# A minibinder against a GUN4 domain-containing protein from Nostocales

Target sequence: MAGKKDIKLSSRRGVDYSKLRDLLAVGNWKDADYETYLVMLQAVGLKEHGSIHERQLLNFPCTDFRTIDRLWVKYSDGIFGFSVQKEIYLSVGGQPDGKYYEEAWNKFGDRVGWRVENSWINYDQVTFDTSAPRGHLPIGECFSRGVGIEVIIFSRLETCKM

Starting binder sequence: EKVYRILGILIINRDELILFMIMEKNEEEKILHVILKDNSGKVAEKTEVLPKSIPEEEKKSYMKKLASEIGEENGIKEGFPEKLDEFLREEQ

Structure prediction before any mutation:
Amino acid sequence: MAGKKDIKLSSRRGVDYSKLRDLLAVGNWKDADYETYLVMLQAVGLKEHGSIHERQLLNFPCTDFRTIDRLWVKYSDGIFGFSVQKEIYLSVGGQPDGKYYEEAWNKFGDRVGWRVENSWINYDQVTFDTSAPRGHLPIGECFSRGVGIEVIIFSRLETCKM
Amino acid sequence: EKVYRILGILIINRDELILFMIMEKNEEEKILHVILKDNSGKVAEKTEVLPKSIPEEEKKSYMKKLASEIGEENGIKEGFPEKLDEFLREEQ
Repeated sequence: MAGKKDIKLSSRRGVDYSKLRDLLAVGNWKDADYETYLVMLQAVGLKEHGSIHERQLLNFPCTDFRTIDRLWVKYSDGIFGFSVQKEIYLSVGGQPDGKYYEEAWNKFGDRVGWRVENSWINYDQVTFDTSAPRGHLPIGECFSRGVGIEVIIFSRLETCKM
Repeated sequence: EKVYRILGILIINRDELILFMIMEKNEEEKILHVILKDNSGKVAEKTEVLPKSIPEEEKKSYMKKLASEIGEENGIKEGFPEKLDEFLREEQ
């Protein structure tokens, strides 16, 4: 278990990822999901009251994305993380080019459990434990409605070689 | 397979959750997708098809009016048009 706490918490802007790490380490997936949103705002230079734009996601610091993703992957034993979600999106026909592929997006939703019986779940239907499908988390309350902002995230991950 | 180009995304952290996404539907139309959450935790979602033929000078005014109408229809009035206006200025 010592190896799981040895992830270097690197950041381009000096964001403190220790709270995210500690939440993930104890399996508090819901608070970790919210903390992920907060540290992403900080990584692009915003406080809790900023607006995040697709340009900021497209230029998201690779160092910080890597830190966030390594934490999610490590403490979920490979079940969760943006990189896991990207892999699944590509496997169902998505492309990491920032475009919205409607059929692939719907299949992605089915595969990660964000879409059940052709309906996108509400945030209160999220499974915040490791019984969830692979790639179920992080989801983000403002992202969970089937809108597809994650295709921008996957495009940036591709640029970051993730 | 329908493939859309994303034109803009806005996430406003007022009352925890506001999301705005605009996608190019075709040469003449856009899709605006809006998710709103009020102070009670009620979530409202709306999808609008928008024309592309709006004169460039009038686009910001049109979007502000649309955002205000969507906010009013869902009982979210305070701050929403101002946050959209801030978003449009930051995109320039």

The 92-residue binder began with its N-terminal loop lying along target residues K99 to A104. Its first strand ran past target Y100, I152, I149, E54, I52, F143 and C142. The next strands faced target E141, R145 and V147, and the end of its second helix reached target H53.

All structures and binding effects described here were computed, and none was measured. Each variant was made from the running best and compared with it. Replacements always refer to the binder.

## The first strand and its surroundings

The first variant combined Y4M, I9N and E91K. Binder Y4 had rested against target Y100 and E102, I9 against target E54 and I149, and E91 had lain near the like charge of target E54. The predicted association with the target seemed to hold, and the starting design remained the running best. M4 kept the backbone hydrogen bond and packing with target Y100, while N9 and K91 made only glancing contacts. The binder shifted, losing the contacts of its K2 but forming a salt bridge from its R5 to target E54, so gains and losses may have cancelled.

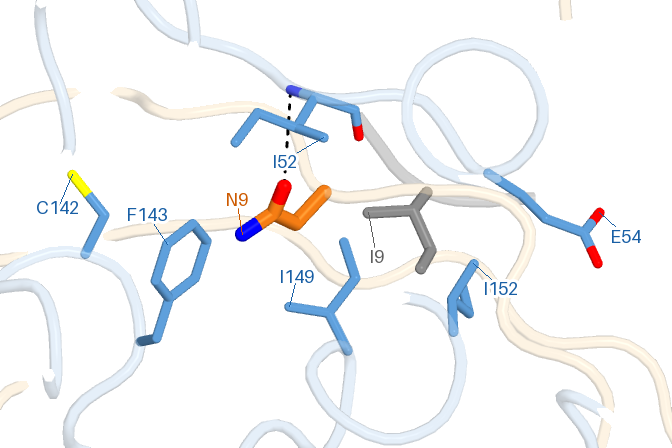
The I9N replacement near target I52, E54, F143 and I149, with the old side chain in gray, the new one in orange and target residues in blue. Dashes in these pictures mark polar contacts in a single prediction; the description keeps to bonds found in a majority of the models.

Y62F removed a hydroxyl group from a first-helix residue that had no stable contact with the target. The binder's modelled hold became stronger, and Y62F was carried forward. F62 also stayed clear of the target, although binder I9 gained contact with target I152 and binder L10 with target S51. The benefit was presumably indirect, perhaps through packing within the binder.

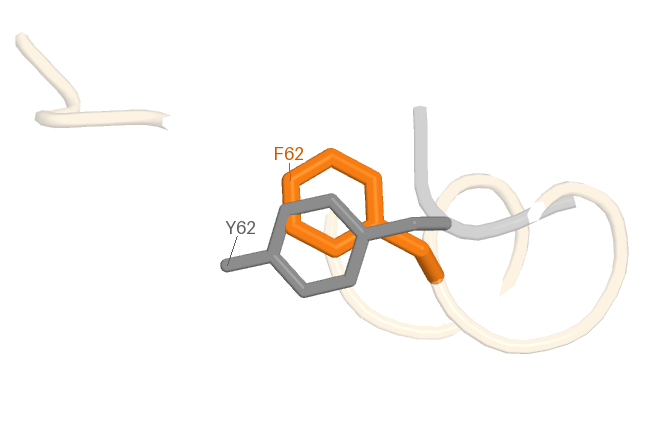
The Y62F replacement, with the old binder laid onto the new pose and no target residue near enough to draw.

K2E, L10S and L19K were tried together. Binder K2 had lain against target E102, backbone bonded to backbone. L10 had touched target S51 and H53, and L19 target V147 and I149. This variant was predicted to be a far weaker binder than the running best and was dropped. It could not be placed reliably on the target, so its contacts were unknown. An acid beside target E102 and polar residues in place of the leucines were all plausible liabilities.

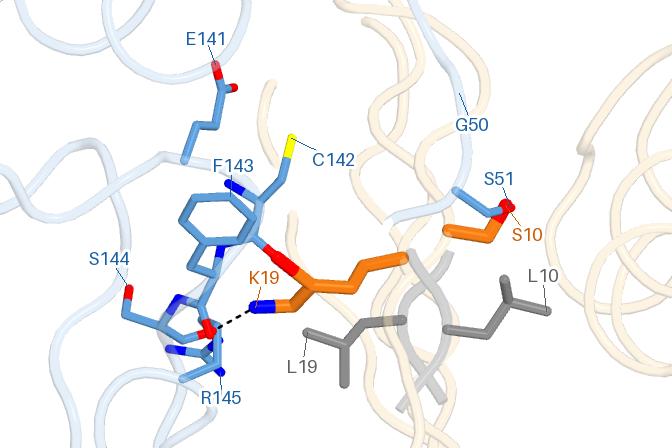
The L19K and L10S replacements, shown with target G50, S51 and E141 to R145.

L7F enlarged a first-strand residue that only grazed target E54. The variant was computed to bind much less strongly and was discarded. F7 likewise only grazed that glutamate, and small gains elsewhere came with the loss of contact between binder I9 and target I152. The contacts did not explain so large a decline, though the ring may have fitted poorly within the binder.

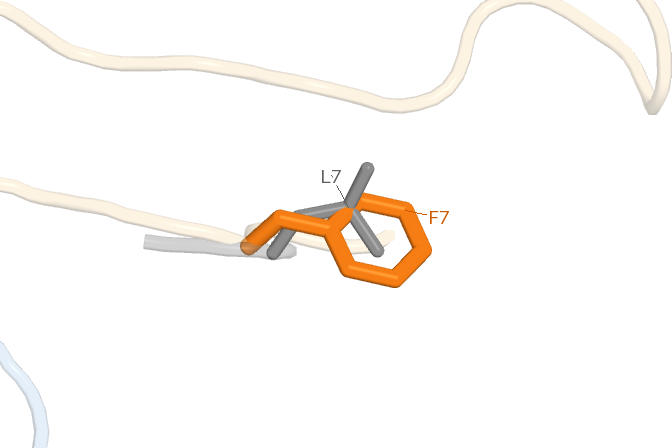
The L7F replacement, with no target residue near enough to draw.

## The helices and the face of the sheet

The next variant carried S68L, F87Y and E91M. Binder S68, in the first helix, and F87, in the second, had no persistent target contacts, and E91 sat near target E54. Predicted binding improved greatly, and all three replacements entered the running best. Y87 packed against target S51 and H53, with a hydrogen bond to the histidine, and M91 also met H53. L68 remained off the interface. The pose shifted, so that binder R5 formed a salt bridge with target E54 and binder I6 reached target G148, while binder I9 left target E54 and I152. Better coverage of the histidine and relief of charge repulsion probably helped, but no single replacement could be credited.

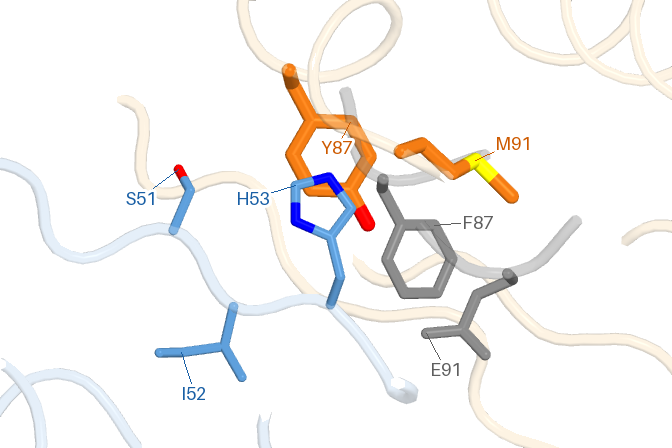
The F87Y and E91M replacements beside target S51, I52 and H53, with the old binder laid onto the new pose.

D15N and K37F followed. Binder D15, in a loop, had brushed target R145, and K37, on the third strand, had hydrogen-bonded to the backbone of target R145 and G146. The pair boosted predicted affinity, and both were kept. N15 made a backbone hydrogen bond to target R145, and F37 settled against target V147, although binder N39 lost its bond to R145. Since binder L17 and L19 also met that valine, the ring may have extended a small hydrophobic cluster. The contributions of the two replacements were not separated.

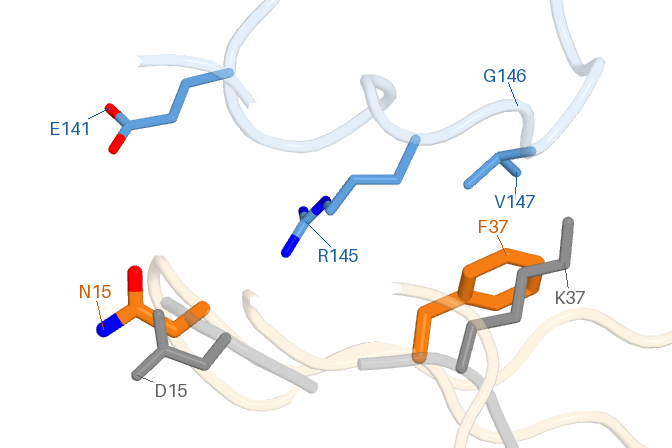
The K37F and D15N replacements near target E141, R145, G146 and V147.

## The N-terminal loop and the strands

Y4E was paired with L17T. Binder Y4 had packed against target Y100 and shared a backbone hydrogen bond with it, while L17, on the second strand, had covered target V147. The modelled association deteriorated sharply, and the pair was set aside. E4 kept the contacts with target Y100, but T17 only skimmed target C142, R145 and V147. Binder E1 lost its bond to target A104, and binder K2 came away from target E102. Extra negative charge near an acidic stretch, poorer coverage of the valine, or both could have been responsible.

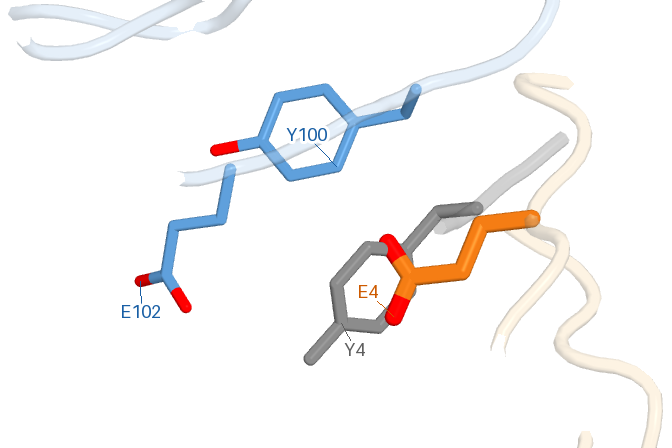
The Y4E replacement beside target Y100 and E102.

E1R was combined with F37L. Binder E1 had touched target Y101 and E103 and hydrogen-bonded to the backbone of E103 and A104, despite the like charge of E103. Binder F37 had rested on target V147. The predicted hold was far weaker, and neither replacement was kept. R1 and L37 each made only faint contact, binder K2 lost target E102, and binder L17 lost target V147. The opposite charge at position 1 produced no salt bridge, and both ends of the interface appeared to loosen.

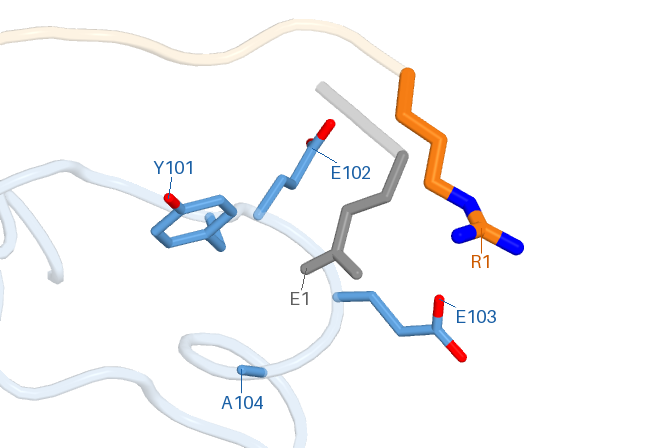
The E1R replacement beside target Y101, E102, E103 and A104.

K2R, I11M and M91Q came next. Binder K2 had paired with target E102, I11 had touched target C142 and made a backbone hydrogen bond to target S51, and M91 had met target H53. In computed binding this variant was much like the running best, which stayed in place. R2 and Q91 preserved the earlier contacts. M11 did too, and also reached target H49 and G50 with no net benefit. These positions seemed to tolerate flexible substitutes.

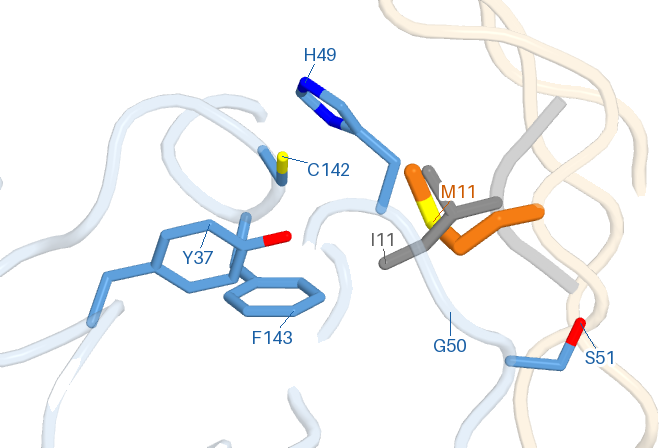
The I11M replacement among target Y37, H49, G50, S51, C142 and F143.

I11Y alone put an aromatic ring where the isoleucine had met target S51 and C142. The variant was predicted to bind less strongly and was not retained. Y11 kept the hydrogen bond to S51 and packed against target G50, I52 and C142, but binder I9 lost target F143. A rigid ring may have disturbed the strand where the more flexible methionine could adapt.

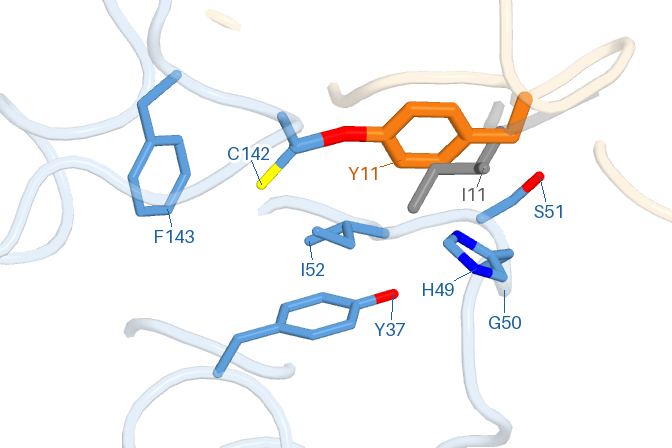
The I11Y replacement among target G50, S51, I52, C142 and F143.

K2H and F37Y altered the binder residues that contacted target E102 and V147, respectively. Modelled binding worsened, leaving the running best unchanged. H2 kept the backbone bond to target E102 and added hydrogen bonds to target E103, and the new tyrosine still lay on the valine. However, binder I6 lost target I149, and binder N15 lost its bond to target R145. These more distant losses may have outweighed the local gains.

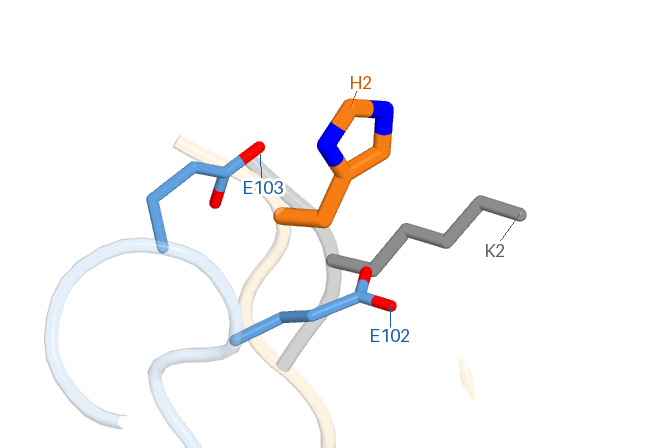
The K2H replacement beside target E102 and E103.

L17Q and F37W changed two binder residues that had both rested on target V147. Together they severely compromised predicted affinity and were dropped. Q17 hydrogen-bonded to target S144 and no longer packed on the valine, while W37 spread across target S144, G146 and V147. Binder N39 regained its bond to target R145 as binder D38 lost its own. The new polar contacts probably could not make up for the leucine, although the bulk of tryptophan may also have mattered.

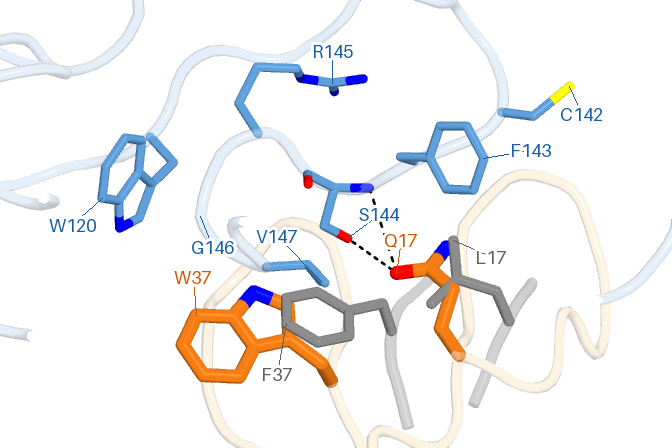
The F37W and L17Q replacements near target C142, F143, S144, R145, G146 and V147.

## The junction of the loop and the first strand

I6T changed a binder residue nestled among target Y100, G148, I149 and I152. The computed association deteriorated greatly, and isoleucine was retained. T6 made only light contact with target G98, Y100 and I152. Threonine is branched like isoleucine but smaller and more polar, so it probably filled this largely nonpolar site poorly.

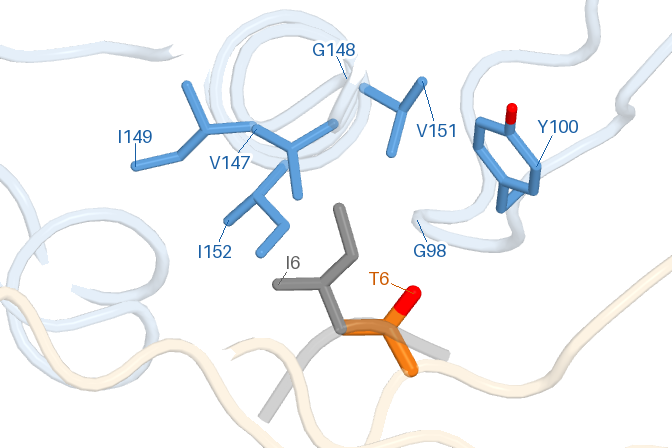
The I6T replacement near target G98, Y100, G148, I149 and I152.

Y4T, L7A and L17A shortened three side chains. Binder Y4 had lain against target Y100, L7 had shared a backbone hydrogen bond with target E54, and L17 had packed on target V147. The predicted hold was much weaker, and the variant was discarded. Each new residue scarcely reached its former partner, the pose shifted, and binder E1 lost its packing against target Y101 and E103. Even the backbone bonds at positions 4 and 7 disappeared, suggesting that larger side chains had helped to position the chain.

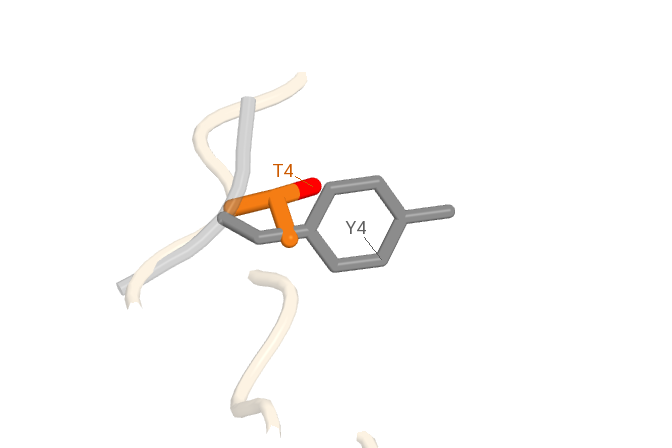
The Y4T replacement, with the old binder laid onto the new pose and no target residue near enough to draw.

I6A reduced the side chain that sat among target Y100, G148, I149 and I152 to a methyl group. This variant was a far weaker predicted binder and was not kept. A6 only brushed target E54, I149 and I152, and binder E1 lost its bond to target A104. Because nonpolar alanine fared badly as well as threonine, the site appeared to need hydrophobic bulk.

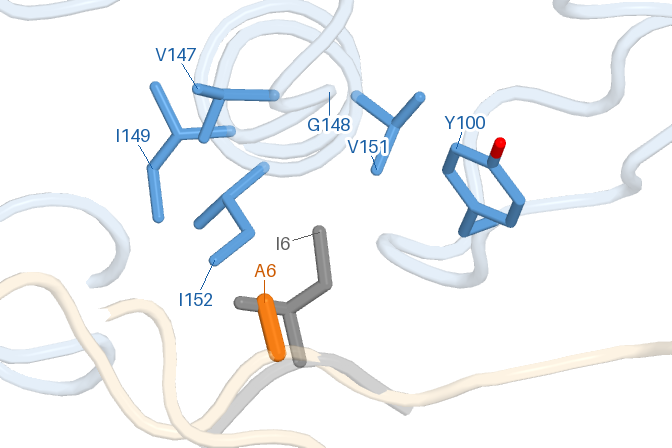
The I6A replacement near target Y100, G148, I149 and I152.

## The interface as a whole

The best design overall carried D15N, K37F, Y62F, S68L, F87Y and E91M. It was predicted to bind far better than the starting design, and its interface was modelled with confidence.

Final binder sequence: EKVYRILGILIINRNELILFMIMEKNEEEKILHVILFDNSGKVAEKTEVLPKSIPEEEKKSFMKKLALEIGEENGIKEGFPEKLDEYLREMQ

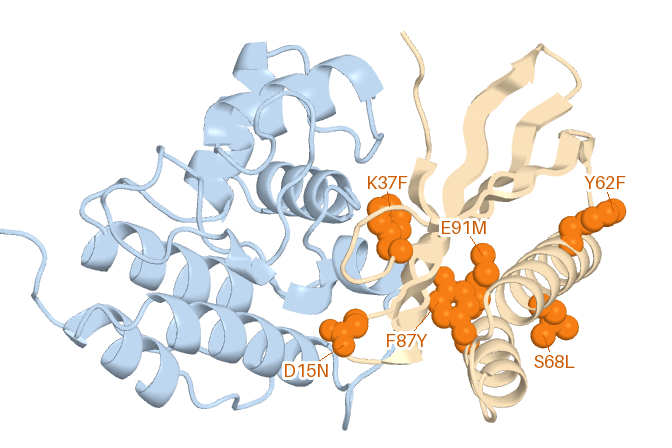
The whole final complex, with the target in pale blue, the binder in pale orange and the side chains that differ from the start as orange spheres.

The predictions favored an extended binder segment whose backbone paired with target E102, Y100, E54 and I52 through binder positions 2, 4, 7 and 9. The clearest side-chain preference was for a bulky hydrophobic residue at position 6, where isoleucine filled the site by target Y100, I149 and I152. Leucine was preferred to phenylalanine at position 7, and isoleucine or methionine to tyrosine at position 11.

Evidence from combined replacements favored covering target V147 with binder L17, L19 and F37, and meeting target H53 with Y87 and an uncharged residue at position 91. The best design also kept E1, a basic residue at position 2 and Y4 along target Y100 to A104. Its R5 and R14 formed salt bridges with target E54 and E141, though neither was varied. Away from the interface, the predictions favored phenylalanine at position 62.

The changes to avoid, on these predictions, were small or polar residues at position 6 and aromatic rings at positions 7 and 11. Less certainly, they included added acids in the N-terminal loop and the loss of the leucines facing target V147.